Designing a nanobody against a Sphingomonas S4 domain protein

The target is an RNA-binding S4 domain-containing protein from Sphingomonas, possibly just one domain of it. The binder is a 123-residue nanobody, numbered sequentially rather than by an antibody scheme.

Target sequence: MADTTLRLDQFLCFARFARTRSIAQALIGEGHIRLDGRAIHKSSAQVKVGSVLGLPVGGQVRVVRVEAIPDRRGPAPEAQACYRDLV

Starting nanobody: QVQLQESGGGLVQAGGSLRLSCTASGRTDLILLMGWFRQAPGKDREFVAAINKRGTTTDNAGSVKGRFTISRDNAKNTVYLQMNSLKPEDTAVYYCAAIARLSASSPEVEFYWGQGTQVTVSS

Modelled complex:
Amino acid sequence: MADTTLRLDQFLCFARFARTRSIAQALIGEGHIRLDGRAIHKSSAQVKVGSVLGLPVGGQVRVVRVEAIPDRRGPAPEAQACYRDLV
Amino acid sequence: QVQLQESGGGLVQAGGSLRLSCTASGRTDLILLMGWFRQAPGKDREFVAAINKRGTTTDNAGSVKGRFTISRDNAKNTVYLQMNSLKPEDTAVYYCAAIARLSASSPEVEFYWGQGTQVTVSS
Repeated sequence: MADTTLRLDQFLCFARFARTRSIAQALIGEGHIRLDGRAIHKSSAQVKVGSVLGLPVGGQVRVVRVEAIPDRRGPAPEAQACYRDLV
Repeated sequence: QVQLQESGGGLVQAGGSLRLSCTASGRTDLILLMGWFRQAPGKDREFVAAINKRGTTTDNAGSVKGRFTISRDNAKNTVYLQMNSLKPEDTAVYYCAAIARLSASSPEVEFYWGQGTQVTVSS
């Protein structure tokens, strides 16, 4: 079983929570993202299937569980298939 | 501030069942969802199941789908995890989690954790 991970900044970009990787890095640097309950300040933090993210995006709270690790920033349906909204 | 109290862990043989309970107190008005994570020795804490405030959305990790059922009693601020068809691989400390807004107007959340309850499944 492959234990695939992706950097948090890449995940936020590929899953369309941030338009660019630079925007993802800025969002992470604000210190408001939670990964499995931990505050995350490092863009290189690893995301895997099953990770739970607390995301203050667009002035709204998103809590998502990662369903799949994306390998690119594809169309919105492809991105949406990579996570499940829990709220 | 949210405080969580778990109960219901124990020792059970493979194929058996257990029911975990978790009661929330404090700023329960800020809670968006509650759920369960677990941590086996030497492994990272992993998601098990979650249920939103209204009880309209539930989610289970793939490894427990069809065997574990999460439910809630809103009058008691309590969530339950019914664990059926238990396997030795389910052996872990189970943590109740509540994910809540930092304040009524905040877009930010915090995770609150119980102290954990041991579940041991013998073969």

The target's site spans strands carrying V52, G54, P56, Q60, V61, V63, R65, R84 and D85, and loops carrying H32, R34, D36, G37, G59, L86 and V87. All structures here are predictions, and every binding outcome is computed from them rather than measured. Each mutant is made from the running best, initially the starting nanobody, and compared with it.

1. What does D59->T do in the binder's CDR2? The mutant is predicted to bind about as tightly as before. D59 forms salt bridges with target R65 and R84, but also lies near the like-charged E67. Threonine gives up both attraction and repulsion, touching only target L86, and binder N60 loses its hydrogen bond to the R65 backbone. The electrostatic changes may roughly cancel. D59 stays.

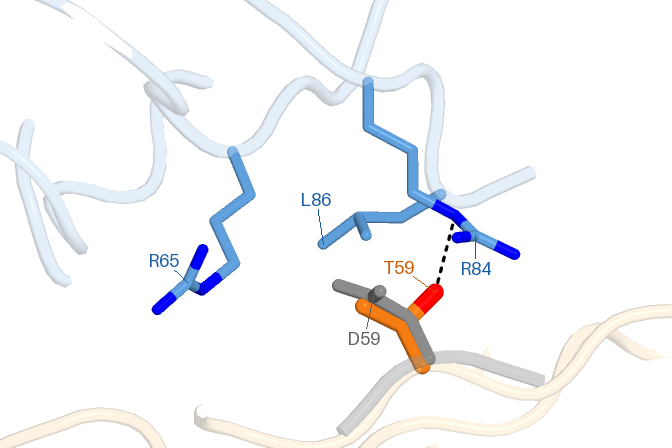
D59->T beside target R65, R84 and L86, with the old side chain gray, the new one orange and target residues blue. Only one of the repeated predictions is pictured each time, with dashes for its possible hydrogen bonds; the discussion ignores those that don't recur across predictions.

2. How does L33->F fare in CDR1? Predicted binding is far weaker. Leucine rests against target V63 and L86, and phenylalanine keeps both while reaching V87. Elsewhere, binder W113 meets target G37, but P107 leaves target P56 and the N60 hydrogen bond disappears. These shifts suggest that the rigid ring changes how the nanobody sits. Leucine is retained.

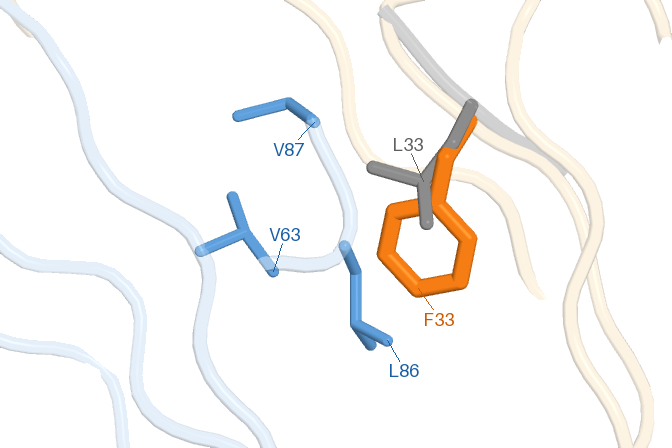
L33->F with target V63, L86 and V87.

3. What follows from S106->M in CDR3? Predicted binding is essentially unchanged. Serine only grazes target V61, and methionine finds no lasting contact. A longer hydrophobic side chain probably has little to offer from this peripheral position, and the mutation is not kept.

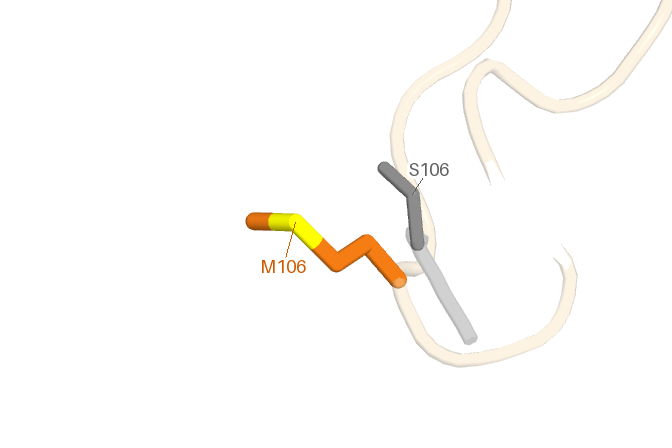
S106->M, with no target residue near enough to be drawn.

4. What happens with D59->E in CDR2? This mutant is predicted to bind more weakly. Glutamate keeps the salt bridges to target R65 and R84, the contact with L86 and the proximity to E67, while binder L33 gains target V87. The contacts do not explain the decline, though the longer side chain may fit less comfortably. The starting design remains the running best.

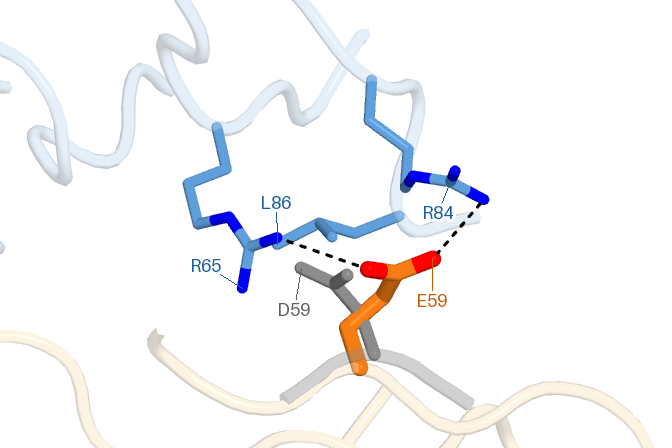
D59->E with target R65, R84 and L86.

5. How does the interface take F111->W in CDR3? Binding is predicted to weaken. Both rings lie against target R34, D36, G37 and V52, so the contacts alone give no reason. One possibility is that this surface suits a phenyl ring more closely than a bulkier indole. F111 stays.

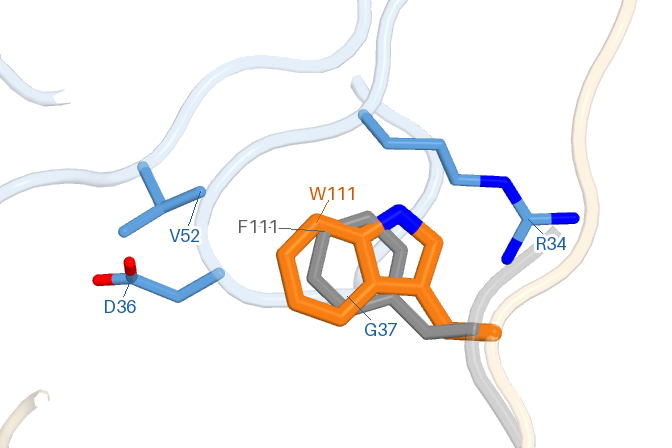
F111->W with target R34, D36, G37 and V52.

6. What is the effect of P107->I in CDR3? The mutant is predicted to bind more tightly. Isoleucine keeps proline's contacts with target P56, G59 and Q60 and extends to V61, although the N60 hydrogen bond is lost. The branched side chain may cover this patch better, and removing proline may let the loop settle differently. This mutant becomes the running best.

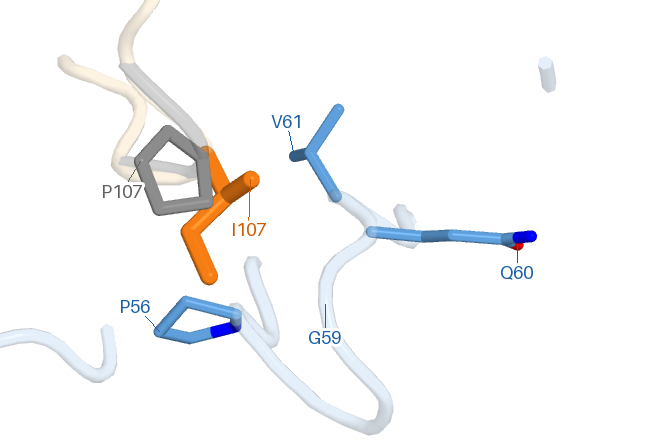
P107->I with target P56, G59, Q60 and V61.

7. What comes of F111->A in CDR3? The prediction is for far weaker binding. Phenylalanine spans target R34, D36, G37 and V52, a surface that a methyl group cannot cover. With alanine the nanobody cannot be placed reliably on the target, which suggests that the ring anchors the complex. The mutation is dropped.

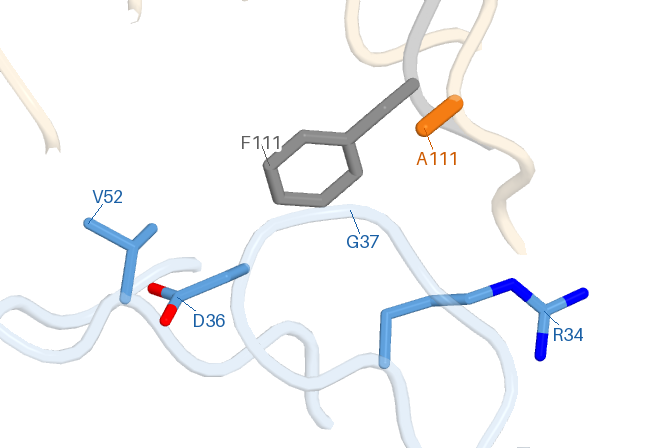
F111->A with target R34, D36, G37 and V52.

8. How does D59->E behave now that I107 is present? It is predicted to bind more weakly than the running best. Glutamate keeps the salt bridge to target R84 but loses the one to R65, and it remains near E67. Binder L33 also slips off target V63. The extra length may disturb the local fit, so aspartate remains.

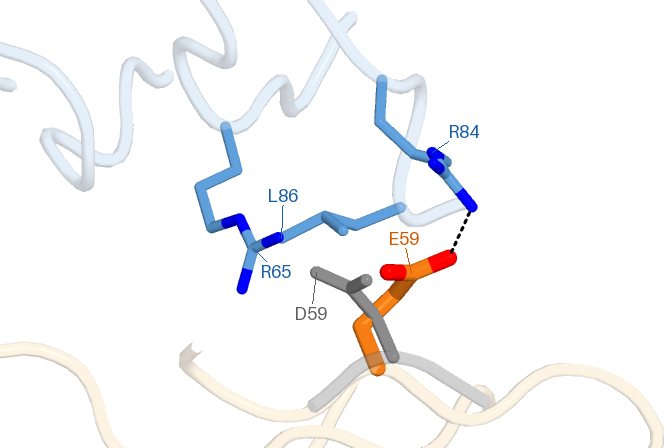
D59->E with target R65, R84 and L86.

9. What does E110->S do in CDR3? Predicted binding becomes weaker. Glutamate forms a salt bridge with target R34, whereas the short, neutral serine hardly reaches that arginine. Losing the charge pair is the likely cost, and E110 is retained.

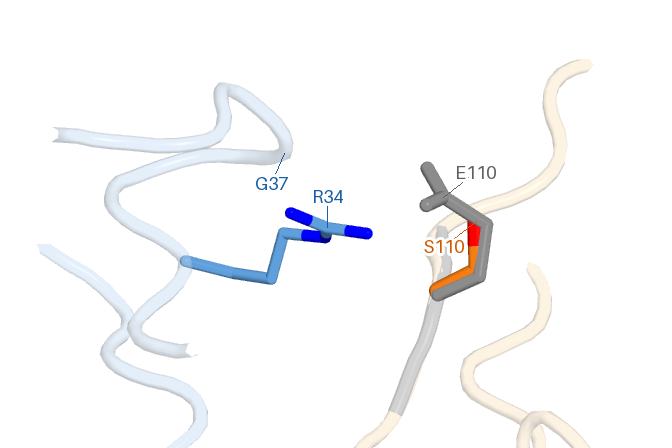
E110->S with target R34 and G37.

10. How does V109->D fare in CDR3? This mutant is predicted to bind far more weakly. Valine makes a hydrophobic contact with target V61, and with aspartate the prediction yields no dependable arrangement of the complex. Pressing a charge against a nonpolar surface probably strips it of water without supplying a partner. Valine stays.

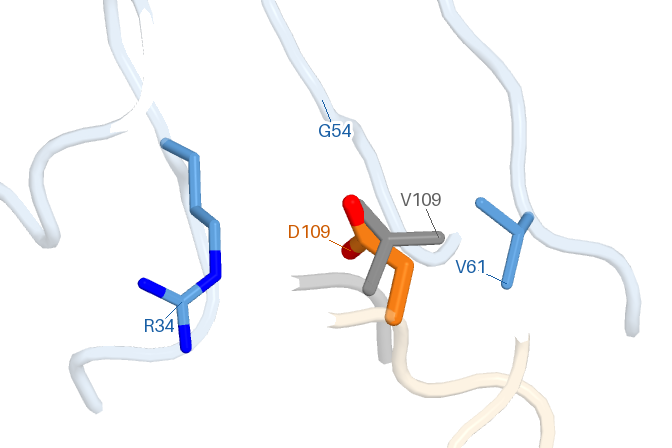
V109->D with target R34, G54 and V61.

11. What happens with E108->L in CDR3? Tighter binding is predicted. Glutamate touches target H32 and hydrogen-bonds to it. Leucine gives up the bond but lies against both H32 and P56, while binder L33 loses target V63. The gain may come from the added nonpolar contact, from removing an acid at the interface, or from both. L108 joins I107 in the running best.

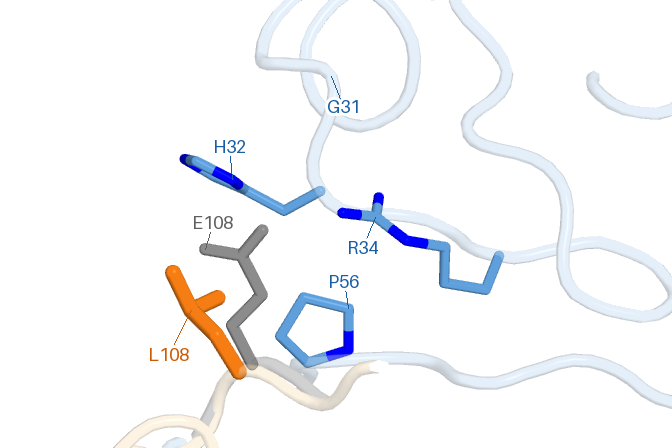
E108->L with target G31, H32, R34 and P56.

12. What does D59->E do alongside I107 and L108? Once more, the mutant is predicted to bind more weakly. Either acid forms salt bridges with target R65 and R84 and touches L86, but here only glutamate comes close to target E67. That repulsion may contribute, although it cannot alone explain the earlier comparisons, where both acids lie near E67. D59 is kept.

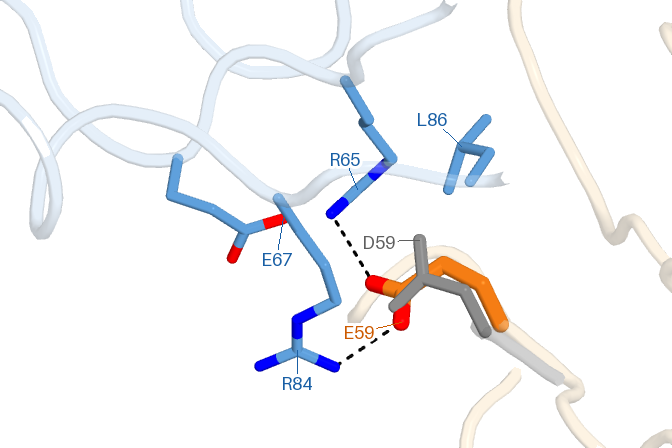
D59->E with target R65, E67, R84 and L86.

13. What follows from T57->K in CDR2? The nanobody is predicted to bind more tightly. Threonine only brushes target D85 and L86, whereas lysine hydrogen-bonds to the D85 backbone and lies along L86. Its length probably helps by offering both a hydrocarbon stem and a terminal hydrogen-bond donor. Binder L33 also trades target V87 for V63, and N52 picks up V87. K57 is carried forward with I107 and L108.

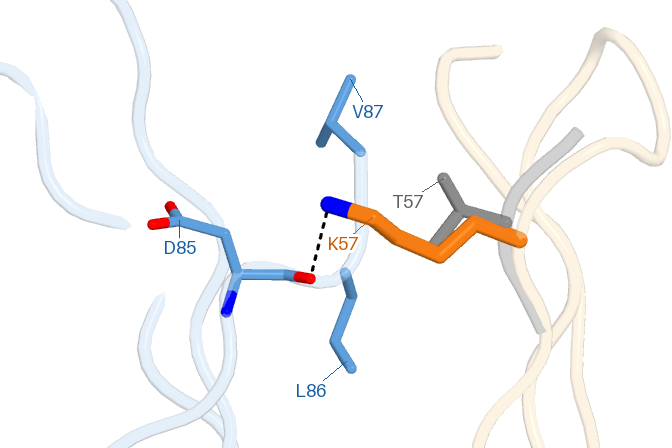
T57->K with target D85, L86 and V87.

14. How does L33->F fare in this running best? Predicted binding is again far weaker. The ring touches target V63 and L86 just as leucine does, but binder F37 loses target D36, N52 loses target V87, and D59 comes near target E67. As before, the bulk seems to unsettle other parts of the interface. Leucine remains.

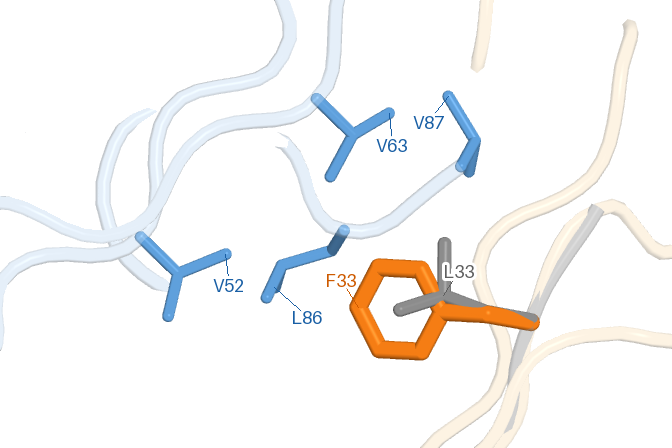
L33->F with target V52, V63, L86 and V87.

15. What is the effect of V109->P in CDR3? The mutant is predicted to bind about as well as the running best. Proline keeps valine's contact with target V61 and adds G54, L55 and P56, while binder D59 approaches target E67. A compact nonpolar residue seems sufficient here, and the wider contact brings no net gain. V109 stays.

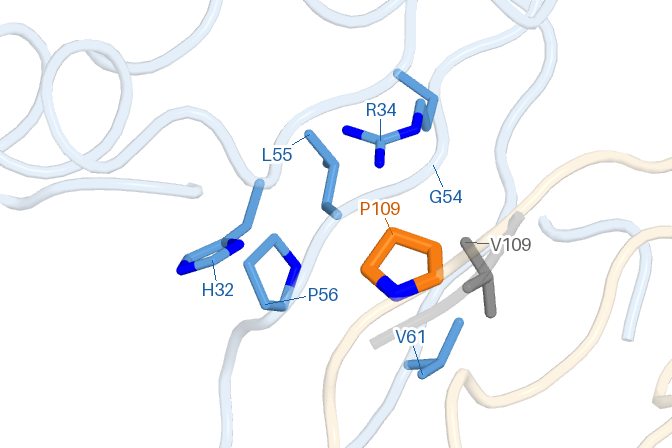
V109->P with target H32, R34, G54, L55, P56 and V61.

16. What comes of F111->T in CDR3? Far weaker binding is predicted. Threonine touches only target G37, abandoning the ring's contacts with R34, D36 and V52. Binder L33 also loses target V63, and D59 nears target E67. Like alanine, threonine appears too small to cover this surface, and the mutation is discarded.

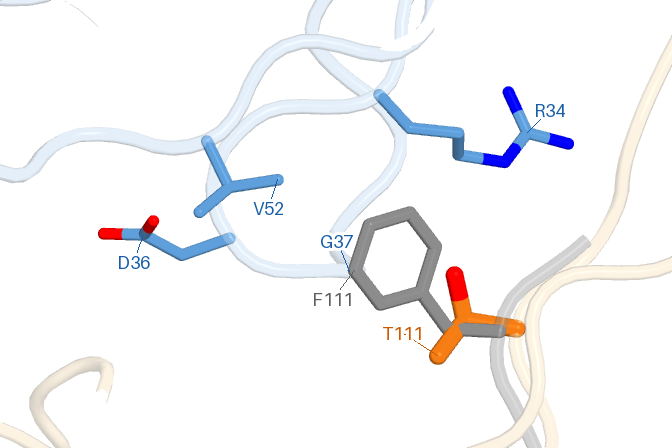
F111->T with target R34, D36, G37 and V52.

17. How does the interface take E110->W in CDR3? The mutant is predicted to bind far more weakly. Tryptophan leans against target R34 but cannot replace glutamate's salt bridge, and binder F37 loses target D36. Together with the serine result, this suggests that the negative charge matters and that added bulk carries a further cost. Glutamate is kept.

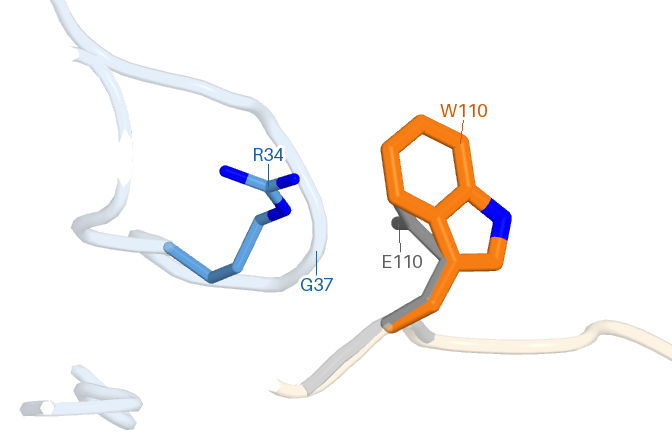
E110->W with target R34 and G37.

18. What does L108->R do in CDR3? Predicted binding hardly changes. Arginine loses leucine's contact with target P56 but touches and hydrogen-bonds to H32, while binder V109 gains target G54. The original glutamate has the same contacts as arginine yet trails leucine, so shedding the negative charge may matter more than reaching P56. L108 stays.

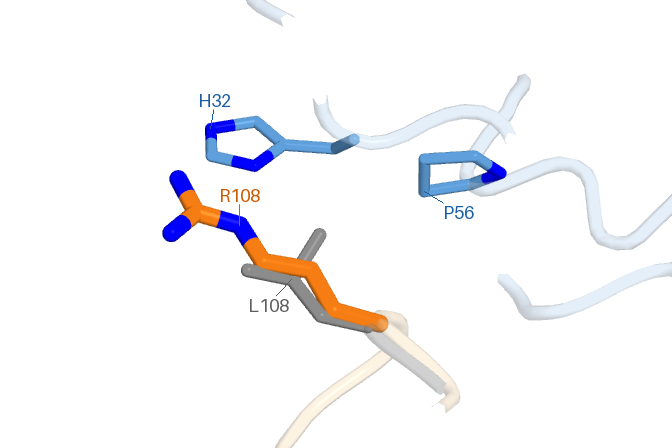
L108->R with target H32 and P56.

The best design overall carries T57->K, P107->I and E108->L. It is predicted to bind far more tightly than the starting nanobody, and its interface is modelled with confidence.

Final nanobody: QVQLQESGGGLVQAGGSLRLSCTASGRTDLILLMGWFRQAPGKDREFVAAINKRGTKTDNAGSVKGRFTISRDNAKNTVYLQMNSLKPEDTAVYYCAAIARLSASSILVEFYWGQGTQVTVSS

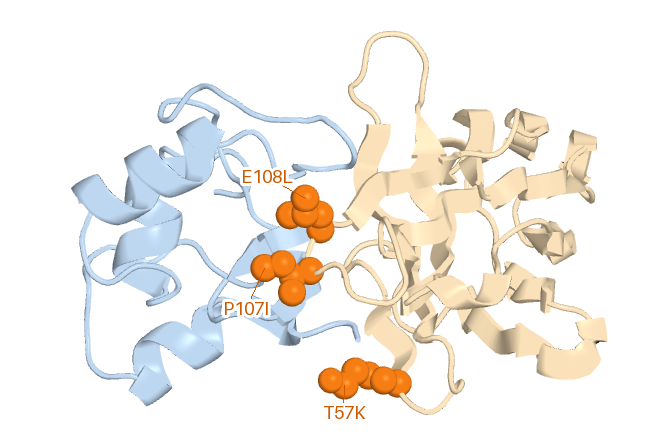
The whole final complex, with the target pale blue, the binder pale orange and the side chains that differ from the start shown as orange spheres.

Against this target, the predictions favor a largely hydrophobic CDR3 with one well-placed acid. Binder position 111 needs phenylalanine over target R34, D36, G37 and V52: tryptophan does worse, and alanine and threonine do far worse. Position 110 favors glutamate paired with target R34. Position 109 wants a compact nonpolar residue against target V61, with valine or proline serving and aspartate to be avoided. Isoleucine at 107 suits target P56, G59 and Q60, while 108 favors leucine or arginine over glutamate beside target H32.

Outside CDR3, the predictions favor leucine at binder position 33 against target V63 and L86, and lysine at 57 reaching the target's D85 backbone. Position 59, near target R65 and R84, accepts aspartate or, in the starting design, threonine. Binder L32, F37, F47 and I99 also cover the target's valines, though their roles are untested. Avoid enlarging side chains that already fit, as with phenylalanine at 33 or glutamate at 59, because keeping or even adding contacts does not ensure tighter predicted binding.